Client: The target is a bacterial zinc-ribbon domain-containing protein: MRTPAGTECRHYYEDFNRGRQTQECRLIKANTRSLPWTPPLCAKCRVPDVLRANGSPHLRLELTVRKRFGLFTALELTGYCGRHGRPVPDLMRGCEACAAED

The starting nanobody, numbered sequentially along its chain, is: EVQLVESGGGLVQPGRSLTLSCAASGFTSRPSAMGWYRQAPGKQRELVAAIRDSRTYYADSVKGRFTISRDNAKNSIYLQMNSLRPEDTALYYCAAVYDEGYKFKDYWGQGTQVTVSS

The two are predicted to dock like this:
């Protein structure tokens, strides 16, 4: 769905039907170690860019809200290759093992 | 390459003052935040003070005694430490966090020792 920041993100969900006022990021909702999501966080979120650059069906993303230096809230985005069982250090380029097999 | 260099540590008596300096080099843009951590022997590293734009943070143990400041022209931060106590004895590290788009990257200095003792 279109995020409050104006970007399309498949992990953003909203429901205002029948008096509901639900807005969520499902990546952050699934991450119990994260601070709560808020709508302004999407303005600097790189998940849409990663998904456009790396369309692998094996990419597993973890998005975390953290407070840094006691001063600001930041997003941390990490990724994991479900096929090769290892981290993806460059999310825009994708899993090196997958690339080597293709 | 990014480097952080601390200076200004030393041995001082309780109640005295020190000023720590941290010079940052090798940045292509400004860090998102900078700050000071400290680690005493056998203890975990703790955040002491931080600065982002005009906002500051201080640990409760140093509020009113320590002041962080920034000189953007020199890419430097300072920690003015007044009314020093023996429990302030630690290795003090400068830290910076840089926005790399989809993650933040942390940089650390080598540390400068502050010892407060009679």
């Amino acid at each position: 769905m279109r995020t409050p920041a104006g970007t399309e993100c498949r992990h953003y969900y909203e429901d205002f039907n029948r008096g509901r006022q639900t807005q969520e990021c499902r990546l952050i909702k699934a991450n119990t170690r994260s601070l709560p999501w808020t709508p302004p966080l999407c303005a600097k979120c790189r998940v849409p860019d990663v998904l456009r650059a790396n369309g692998s069906p094996h990419l597993r993303l973890e998005l975390t809200v953290r407070k840094r230096f006691g001063l600001f809230t930041a997003l941390e985005l990490t990724g994991y290759c479900g096929r090769h069982g290892r981290p993806v250090p460059d999310l825009m380029r994708g899993c090196e093992a997958c690339a080597a097999e293709d | 390459e990014v480097q952080l260099v601390e200076s200004g540590g030393g041995l001082v008596q309780p109640g005295r003052s020190l000023t720590l300096s941290c010079a940052a080099s090798g940045f292509t843009s400004r860090p998102s935040a900078m700050g000071w951590y400290r680690q005493a022997p056998g203890k975990q590293r703790e955040l002491v003070a931080a600065i982002r734009d005009s906002r500051t943070y201080y640990a409760d143990s140093v509020k009113g005694r320590f002041t962080i400041s920034r000189d953007n022209a020199k890419n430097s931060i300072y920690l003015q430490m007044n009314s020093l106590r023996p429990e302030d004895t630690a290795l003090y590290y400068c830290a910076a966090v840089y926005d790399e788009g989809y993650k933040f990257k942390d940089y650390w200095g080598q540390g400068t020792q502050v010892t407060v003792s009679s």

Consultant: All structures and binding effects discussed here are computed predictions, not measurements.

Client: The first mutant is Tyr102→Asp, in the binder's CDR3. The tyrosine rests against target Arg46 and Leu91 and shares a backbone hydrogen bond with Leu77. What happens?

Consultant: Predicted affinity falls, so the starting design remains the current lead. The mutant cannot be placed reliably on the target. A short, charged side chain probably cannot replace the ring's packing.

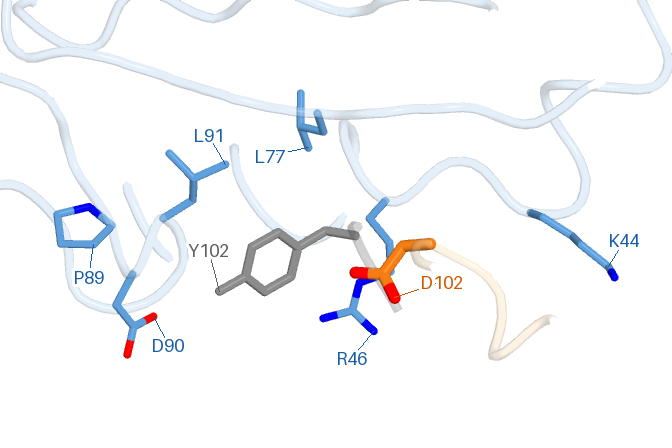
Tyr102→Asp, old side chain gray and new orange, with target residues including Arg46, Leu77 and Leu91 in blue. Here and below, any dashes link polar atoms that lie close in one sampled model; the discussion ignores those that don't recur across predictions.

Client: Binder Asp106, also in CDR3, forms a salt bridge with target Arg68. What about Asp106→Ser?

Consultant: Predicted affinity is about the same, and the mutation is not kept. Serine hydrogen-bonds to Arg68, which may make up for the lost bridge.

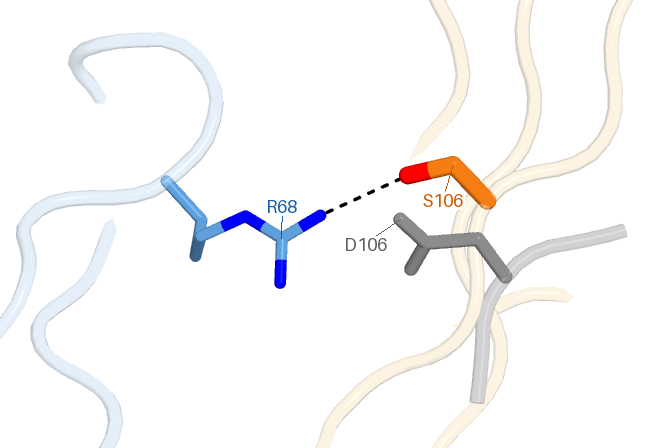
Asp106→Ser beside target Arg68.

Client: In CDR2, Arg52 touches target Phe72 and sits near the like-charged Lys44. How does Arg52→His fare?

Consultant: The predicted effect is neutral, so arginine stays. Histidine meets target Leu71 and Phe72, but any relief from repulsion may be offset by packing lost at binder Ala50, Tyr57 and Val97.

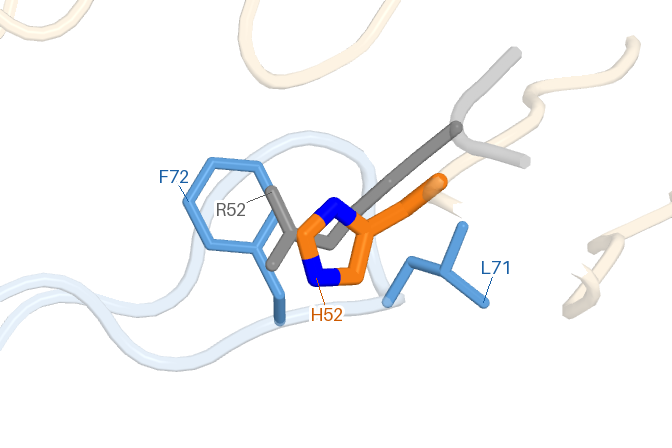
Arg52→His with target Leu71 and Phe72.

Client: And Gly101→Glu, where CDR3 just grazes target Lys44 and Arg46?

Consultant: Predicted binding hardly changes, and glycine stays. Glu101 makes a backbone hydrogen bond to target Arg46, and binder Tyr102 bonds to the backbone of target Met92, without evident benefit.

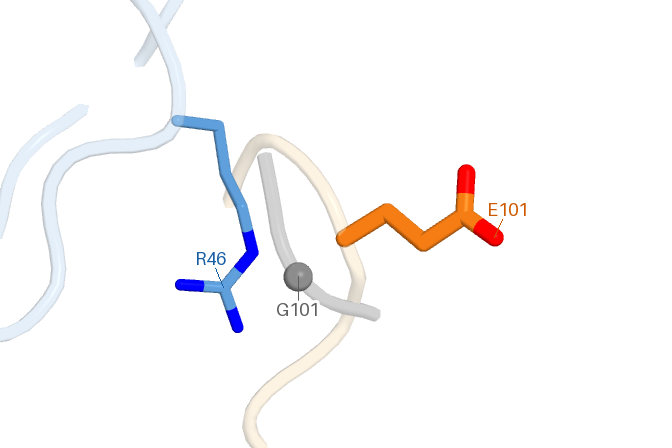
Gly101→Glu beside target Arg46.

Client: What does Tyr102→Glu do, replacing the ring that lies against target Arg46 and Leu91?

Consultant: It is predicted to weaken binding and is set aside. As with aspartate, no dependable binding arrangement emerges, suggesting that this site values ring packing over a negative charge near Arg46.

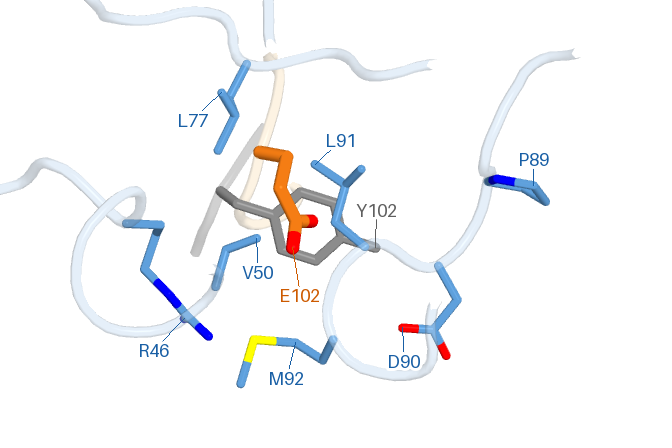
Tyr102→Glu with target Arg46, Val50, Leu77 and Leu91.

Client: Asp99 in CDR3 has no consistent contact with the target. What about Asp99→Tyr?

Consultant: Predicted affinity rises sharply, and this becomes the current lead. Tyr99 lies against target Phe72, Ala74 and Leu75 and hydrogen-bonds to the Leu75 backbone. Nearby contacts rearrange, with binder Val97 reaching target Arg68 and binder Phe104 reaching target Arg66. The gain probably comes from an idle position now engaging a largely nonpolar stretch of strand.

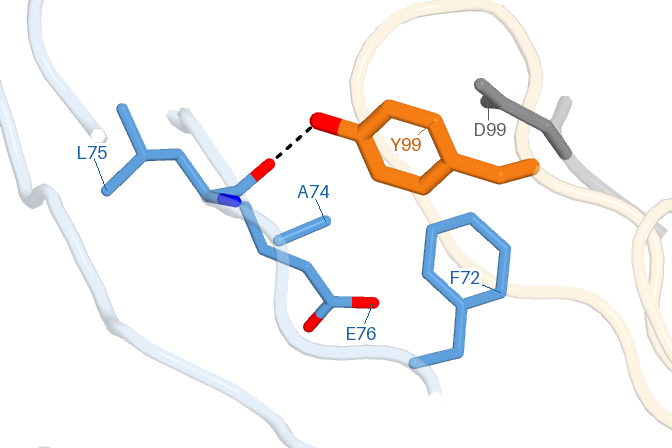
Asp99→Tyr, with the old binder laid onto the new pose, beside target Phe72, Ala74 and Leu75.

Client: Phe104 in CDR3 now touches target Arg66, Arg68, Phe72, Ala74 and Glu76, with a backbone hydrogen bond to Glu76. How does Phe104→Tyr compare?

Consultant: It is expected to be a weaker binder and is dropped. Tyrosine retains only the Phe72 and Ala74 contacts. Its added hydroxyl may be hard to accommodate, shifting the residue away from its other partners.

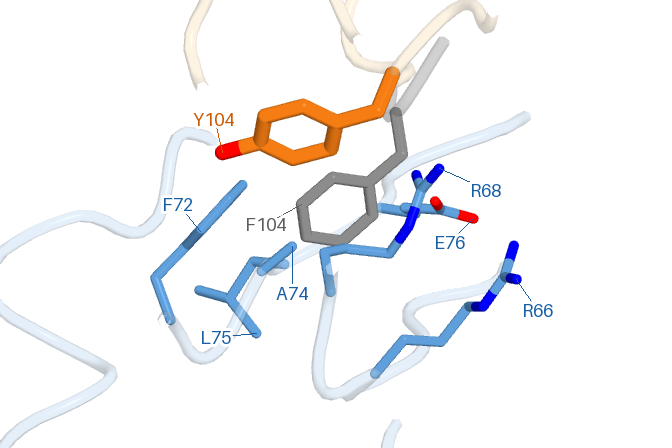
Phe104→Tyr among target Arg66, Arg68, Phe72, Ala74 and Glu76.

Client: And Phe104→Leu, starting from those same contacts?

Consultant: Predicted affinity increases, so Leu104 joins Tyr99 in the current lead. Leucine gives up target Phe72 but keeps the other contacts and the hydrogen bond. Binder Arg52 gains a bond to the backbone of target Thr73, and binder Lys103 meets target Glu76, although Tyr99 loses some packing. A smaller hydrophobic side chain may let the loop settle better along the strand.

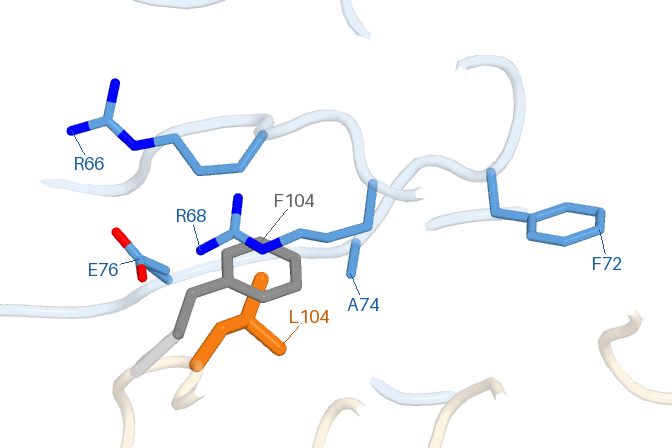
Phe104→Leu among target Arg66, Arg68, Phe72, Ala74 and Glu76.

Client: Binder Asp106 now leans on target Arg68 as well as forming the salt bridge. What follows from Asp106→Gly?

Consultant: The predicted effect is strongly negative, so aspartate stays. Glycine only brushes target Phe69, which loses its contacts with binder Ala33, Leu47 and Ala50. Since serine is tolerated in the starting design, a polar partner for Arg68 may matter more than charge. Glycine's flexibility could also unsettle the loop.

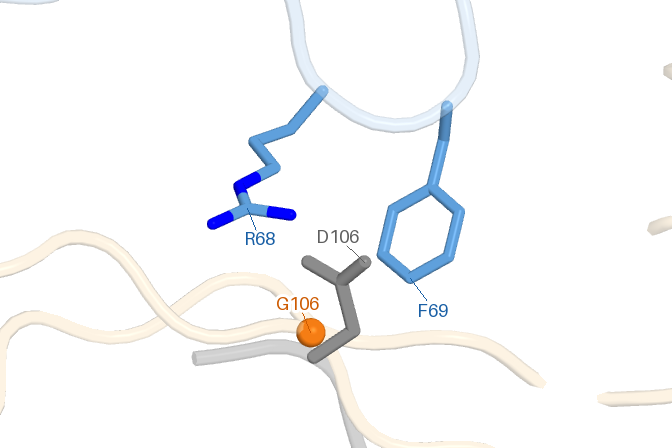
Asp106→Gly with target Arg68 and Phe69.

Client: Gly35 in CDR1 lies at the edge of contact with target Phe69. What about Gly35→Asp?

Consultant: Predicted affinity falls steeply, and the mutation is discarded. There is no trustworthy model of the complex, but a charged side chain here would plausibly crowd the nonpolar space that receives Phe69.

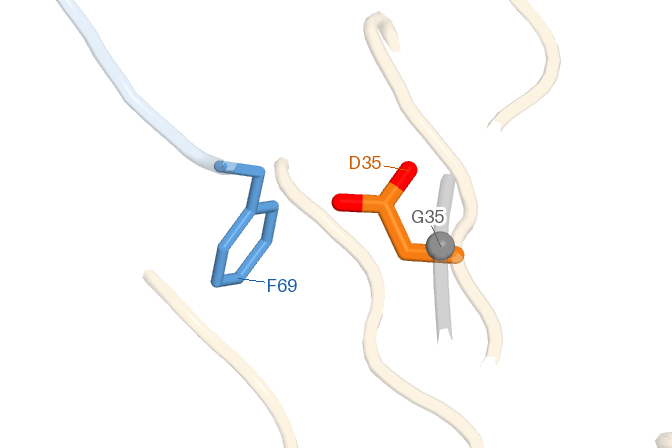
Gly35→Asp beside target Phe69.

Client: Lys103 in CDR3 lies along target Glu76 and Thr78. How does Lys103→Gly do?

Consultant: It is expected to be a much weaker binder, so lysine stays. Glycine makes only a glancing contact with target Leu75, and the bond from binder Arg52 to target Thr73 disappears. Losing the long side chain probably costs both packing and loop stability.

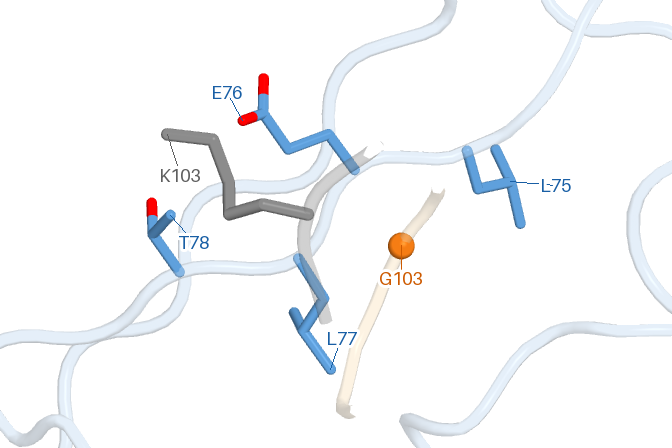
Lys103→Gly with target Leu75, Glu76 and Thr78.

Client: What of Ile51→Phe in CDR2, where the isoleucine scarcely reaches target Phe72?

Consultant: Predicted affinity decreases, and the current lead stands. Phenylalanine is just as marginal at the interface, while binder Asp106 loses its packing against target Arg68. The local contacts do not explain the result.

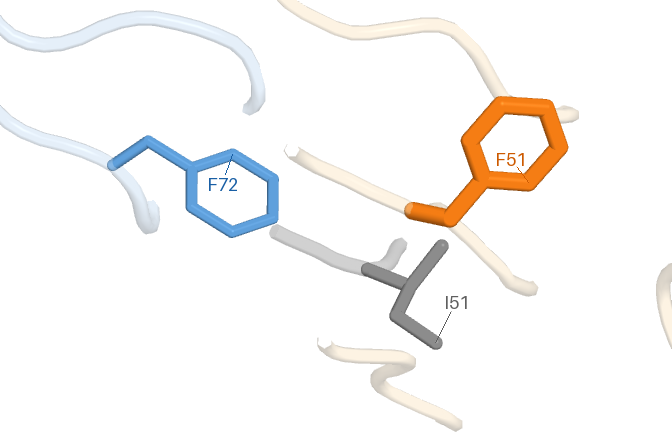
Ile51→Phe near target Phe72.

Client: Arg55 in CDR2 now only skims target Leu71 and Phe72. What does Arg55→Thr do?

Consultant: It is predicted to strengthen binding and enters the current lead. Thr55 settles against target Phe72, which also regains binder Ala33 while losing binder Ala50. A compact, branched residue may fit beside this ring better than a long, flexible, charged one.

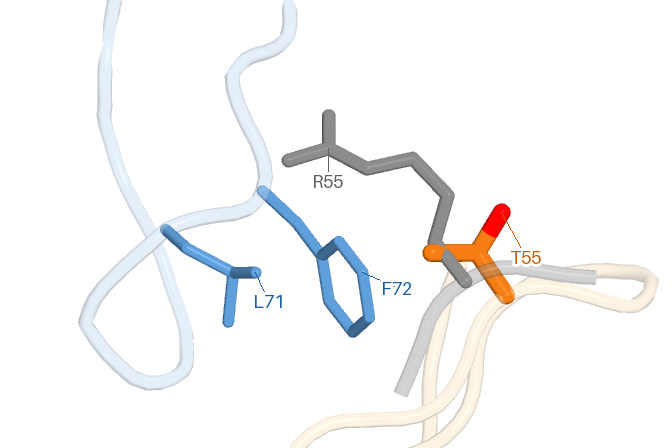
Arg55→Thr with target Leu71 and Phe72.

Client: Val97 in CDR3 contacts target Arg68 and Phe69. And Val97→Leu?

Consultant: Predicted affinity decreases greatly, so valine stays. Leucine touches the same two residues, but binder Leu104 loses target Arg66 and Ala74, and binder Asp106 loses its packing with Arg68. The extra bulk seems to displace its neighbours.

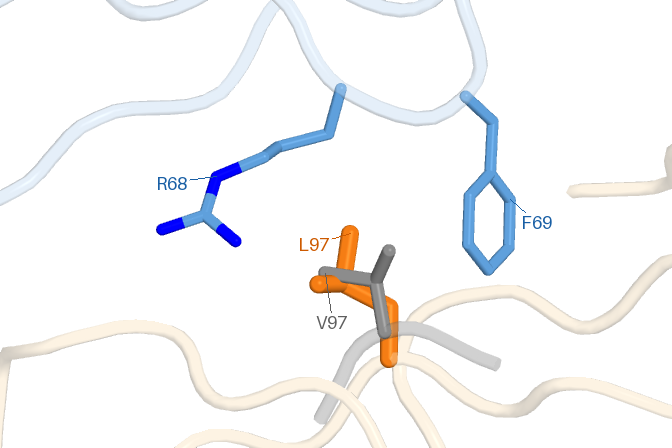
Val97→Leu with target Arg68 and Phe69.

Client: Tyr98 in CDR3 makes no lasting target contact. How about Tyr98→Val?

Consultant: Predicted affinity holds level, and the mutation is not adopted. Valine makes no lasting contact either, so this side chain probably contributes little to the interface.

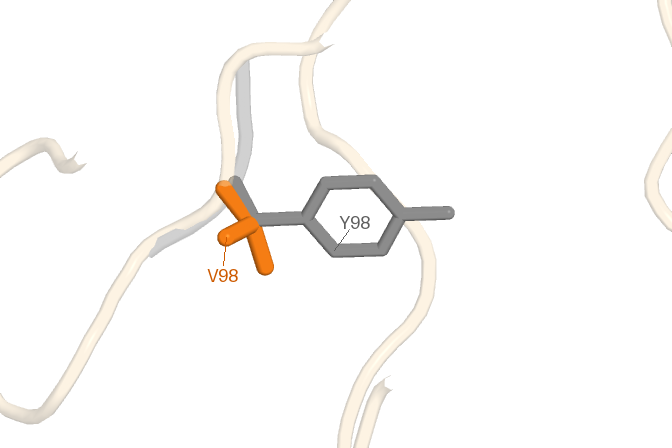
Tyr98→Val, with no target residue close enough to be drawn.

Client: Binder Tyr102 now nestles among target Arg46, Val50, Leu77 and Leu91, still backbone-bonded to Leu77. What about Tyr102→Phe?

Consultant: Expected binding is essentially unchanged, so tyrosine stays. Phenylalanine preserves all those interactions and also reaches target Met92. Together with the acidic mutants, this suggests that the ring matters and the hydroxyl is dispensable.

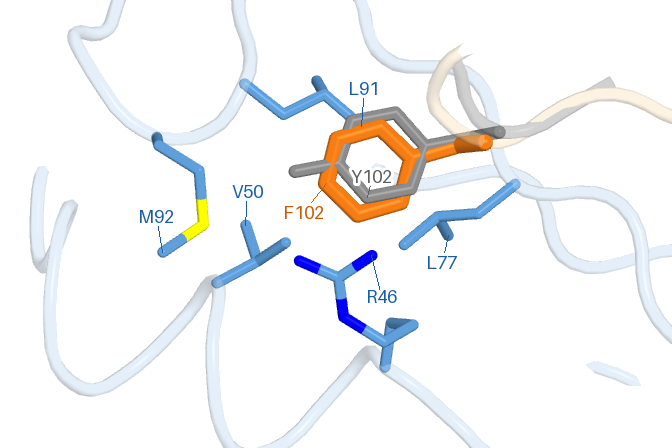
Tyr102→Phe among target Arg46, Val50, Leu77, Leu91 and Met92.

Client: Tyr57 in CDR2 rests on target Leu71. What happens with Tyr57→Asn?

Consultant: The predicted effect is negative, and the mutation is left out. Asparagine still touches Leu71 and adds a hydrogen bond to the backbone of target Phe69. However, binder Arg52, Asp53 and Thr55 lose their respective links to target Thr73, Lys44 and Phe72. The new bond apparently does not repay that rearrangement of CDR2.

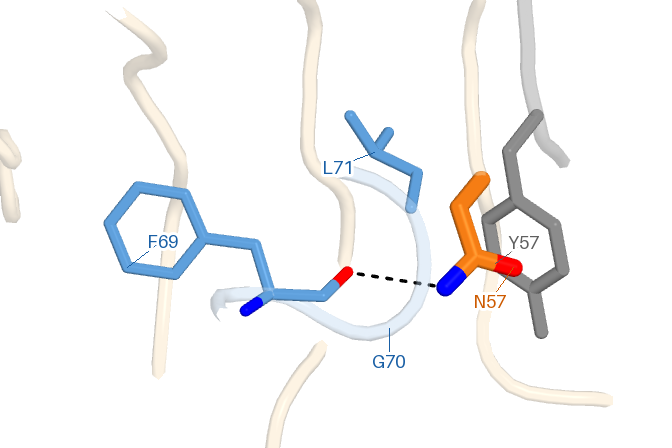
Tyr57→Asn with target Phe69, Gly70 and Leu71.

Client: Which design comes out best overall?

Consultant: The one carrying Asp99→Tyr, Phe104→Leu and Arg55→Thr. It is expected to be a much stronger binder than the start, and its modelled interface is moderately confident. Its sequence is: EVQLVESGGGLVQPGRSLTLSCAASGFTSRPSAMGWYRQAPGKQRELVAAIRDSTTYYADSVKGRFTISRDNAKNSIYLQMNSLRPEDTALYYCAAVYYEGYKLKDYWGQGTQVTVSS

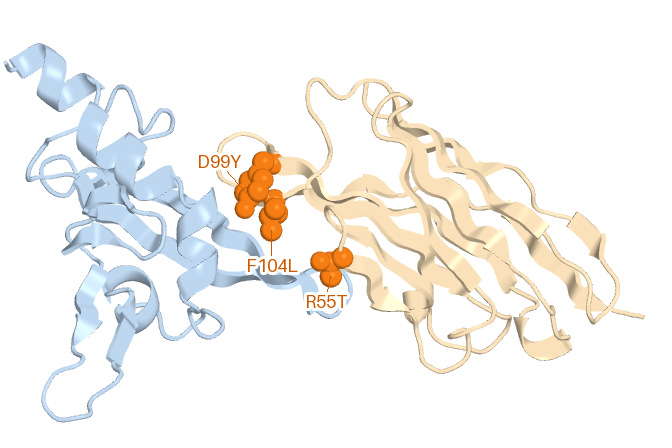
The whole final complex, target pale blue and binder pale orange, with side chains that differ from the start as orange spheres.

Client: So what does this target want from a binder?

Consultant: The predictions favor a CDR3 fitted closely along the target's strands. That means tyrosine at binder position 99 against target Leu75, an aromatic ring at 102 between target Arg46 and Leu91, and lysine at 103 along target Glu76 and Thr78. At binder position 104 they prefer leucine to phenylalanine or tyrosine, and at 106 a polar partner for target Arg68.

They also favor nonpolar surroundings for the target's hydrophobic side chains. Binder Ala33, Tyr37, Leu47, Ala50, Ala95 and Val97 enclose target Phe69. In CDR2, compact Thr55 meets target Phe72 and Tyr57 covers target Leu71, while binder Arg52 and Asp53 add polar links.

The changes to avoid in the binder are acids at 102, aspartate at 35, glycine at 103 or 106, asparagine at 57, and the added bulk of leucine at 97 or phenylalanine at 51. An extra hydrogen bond alone does not ensure higher predicted affinity; the predictions favor new packing that leaves the main neighbouring interactions in place.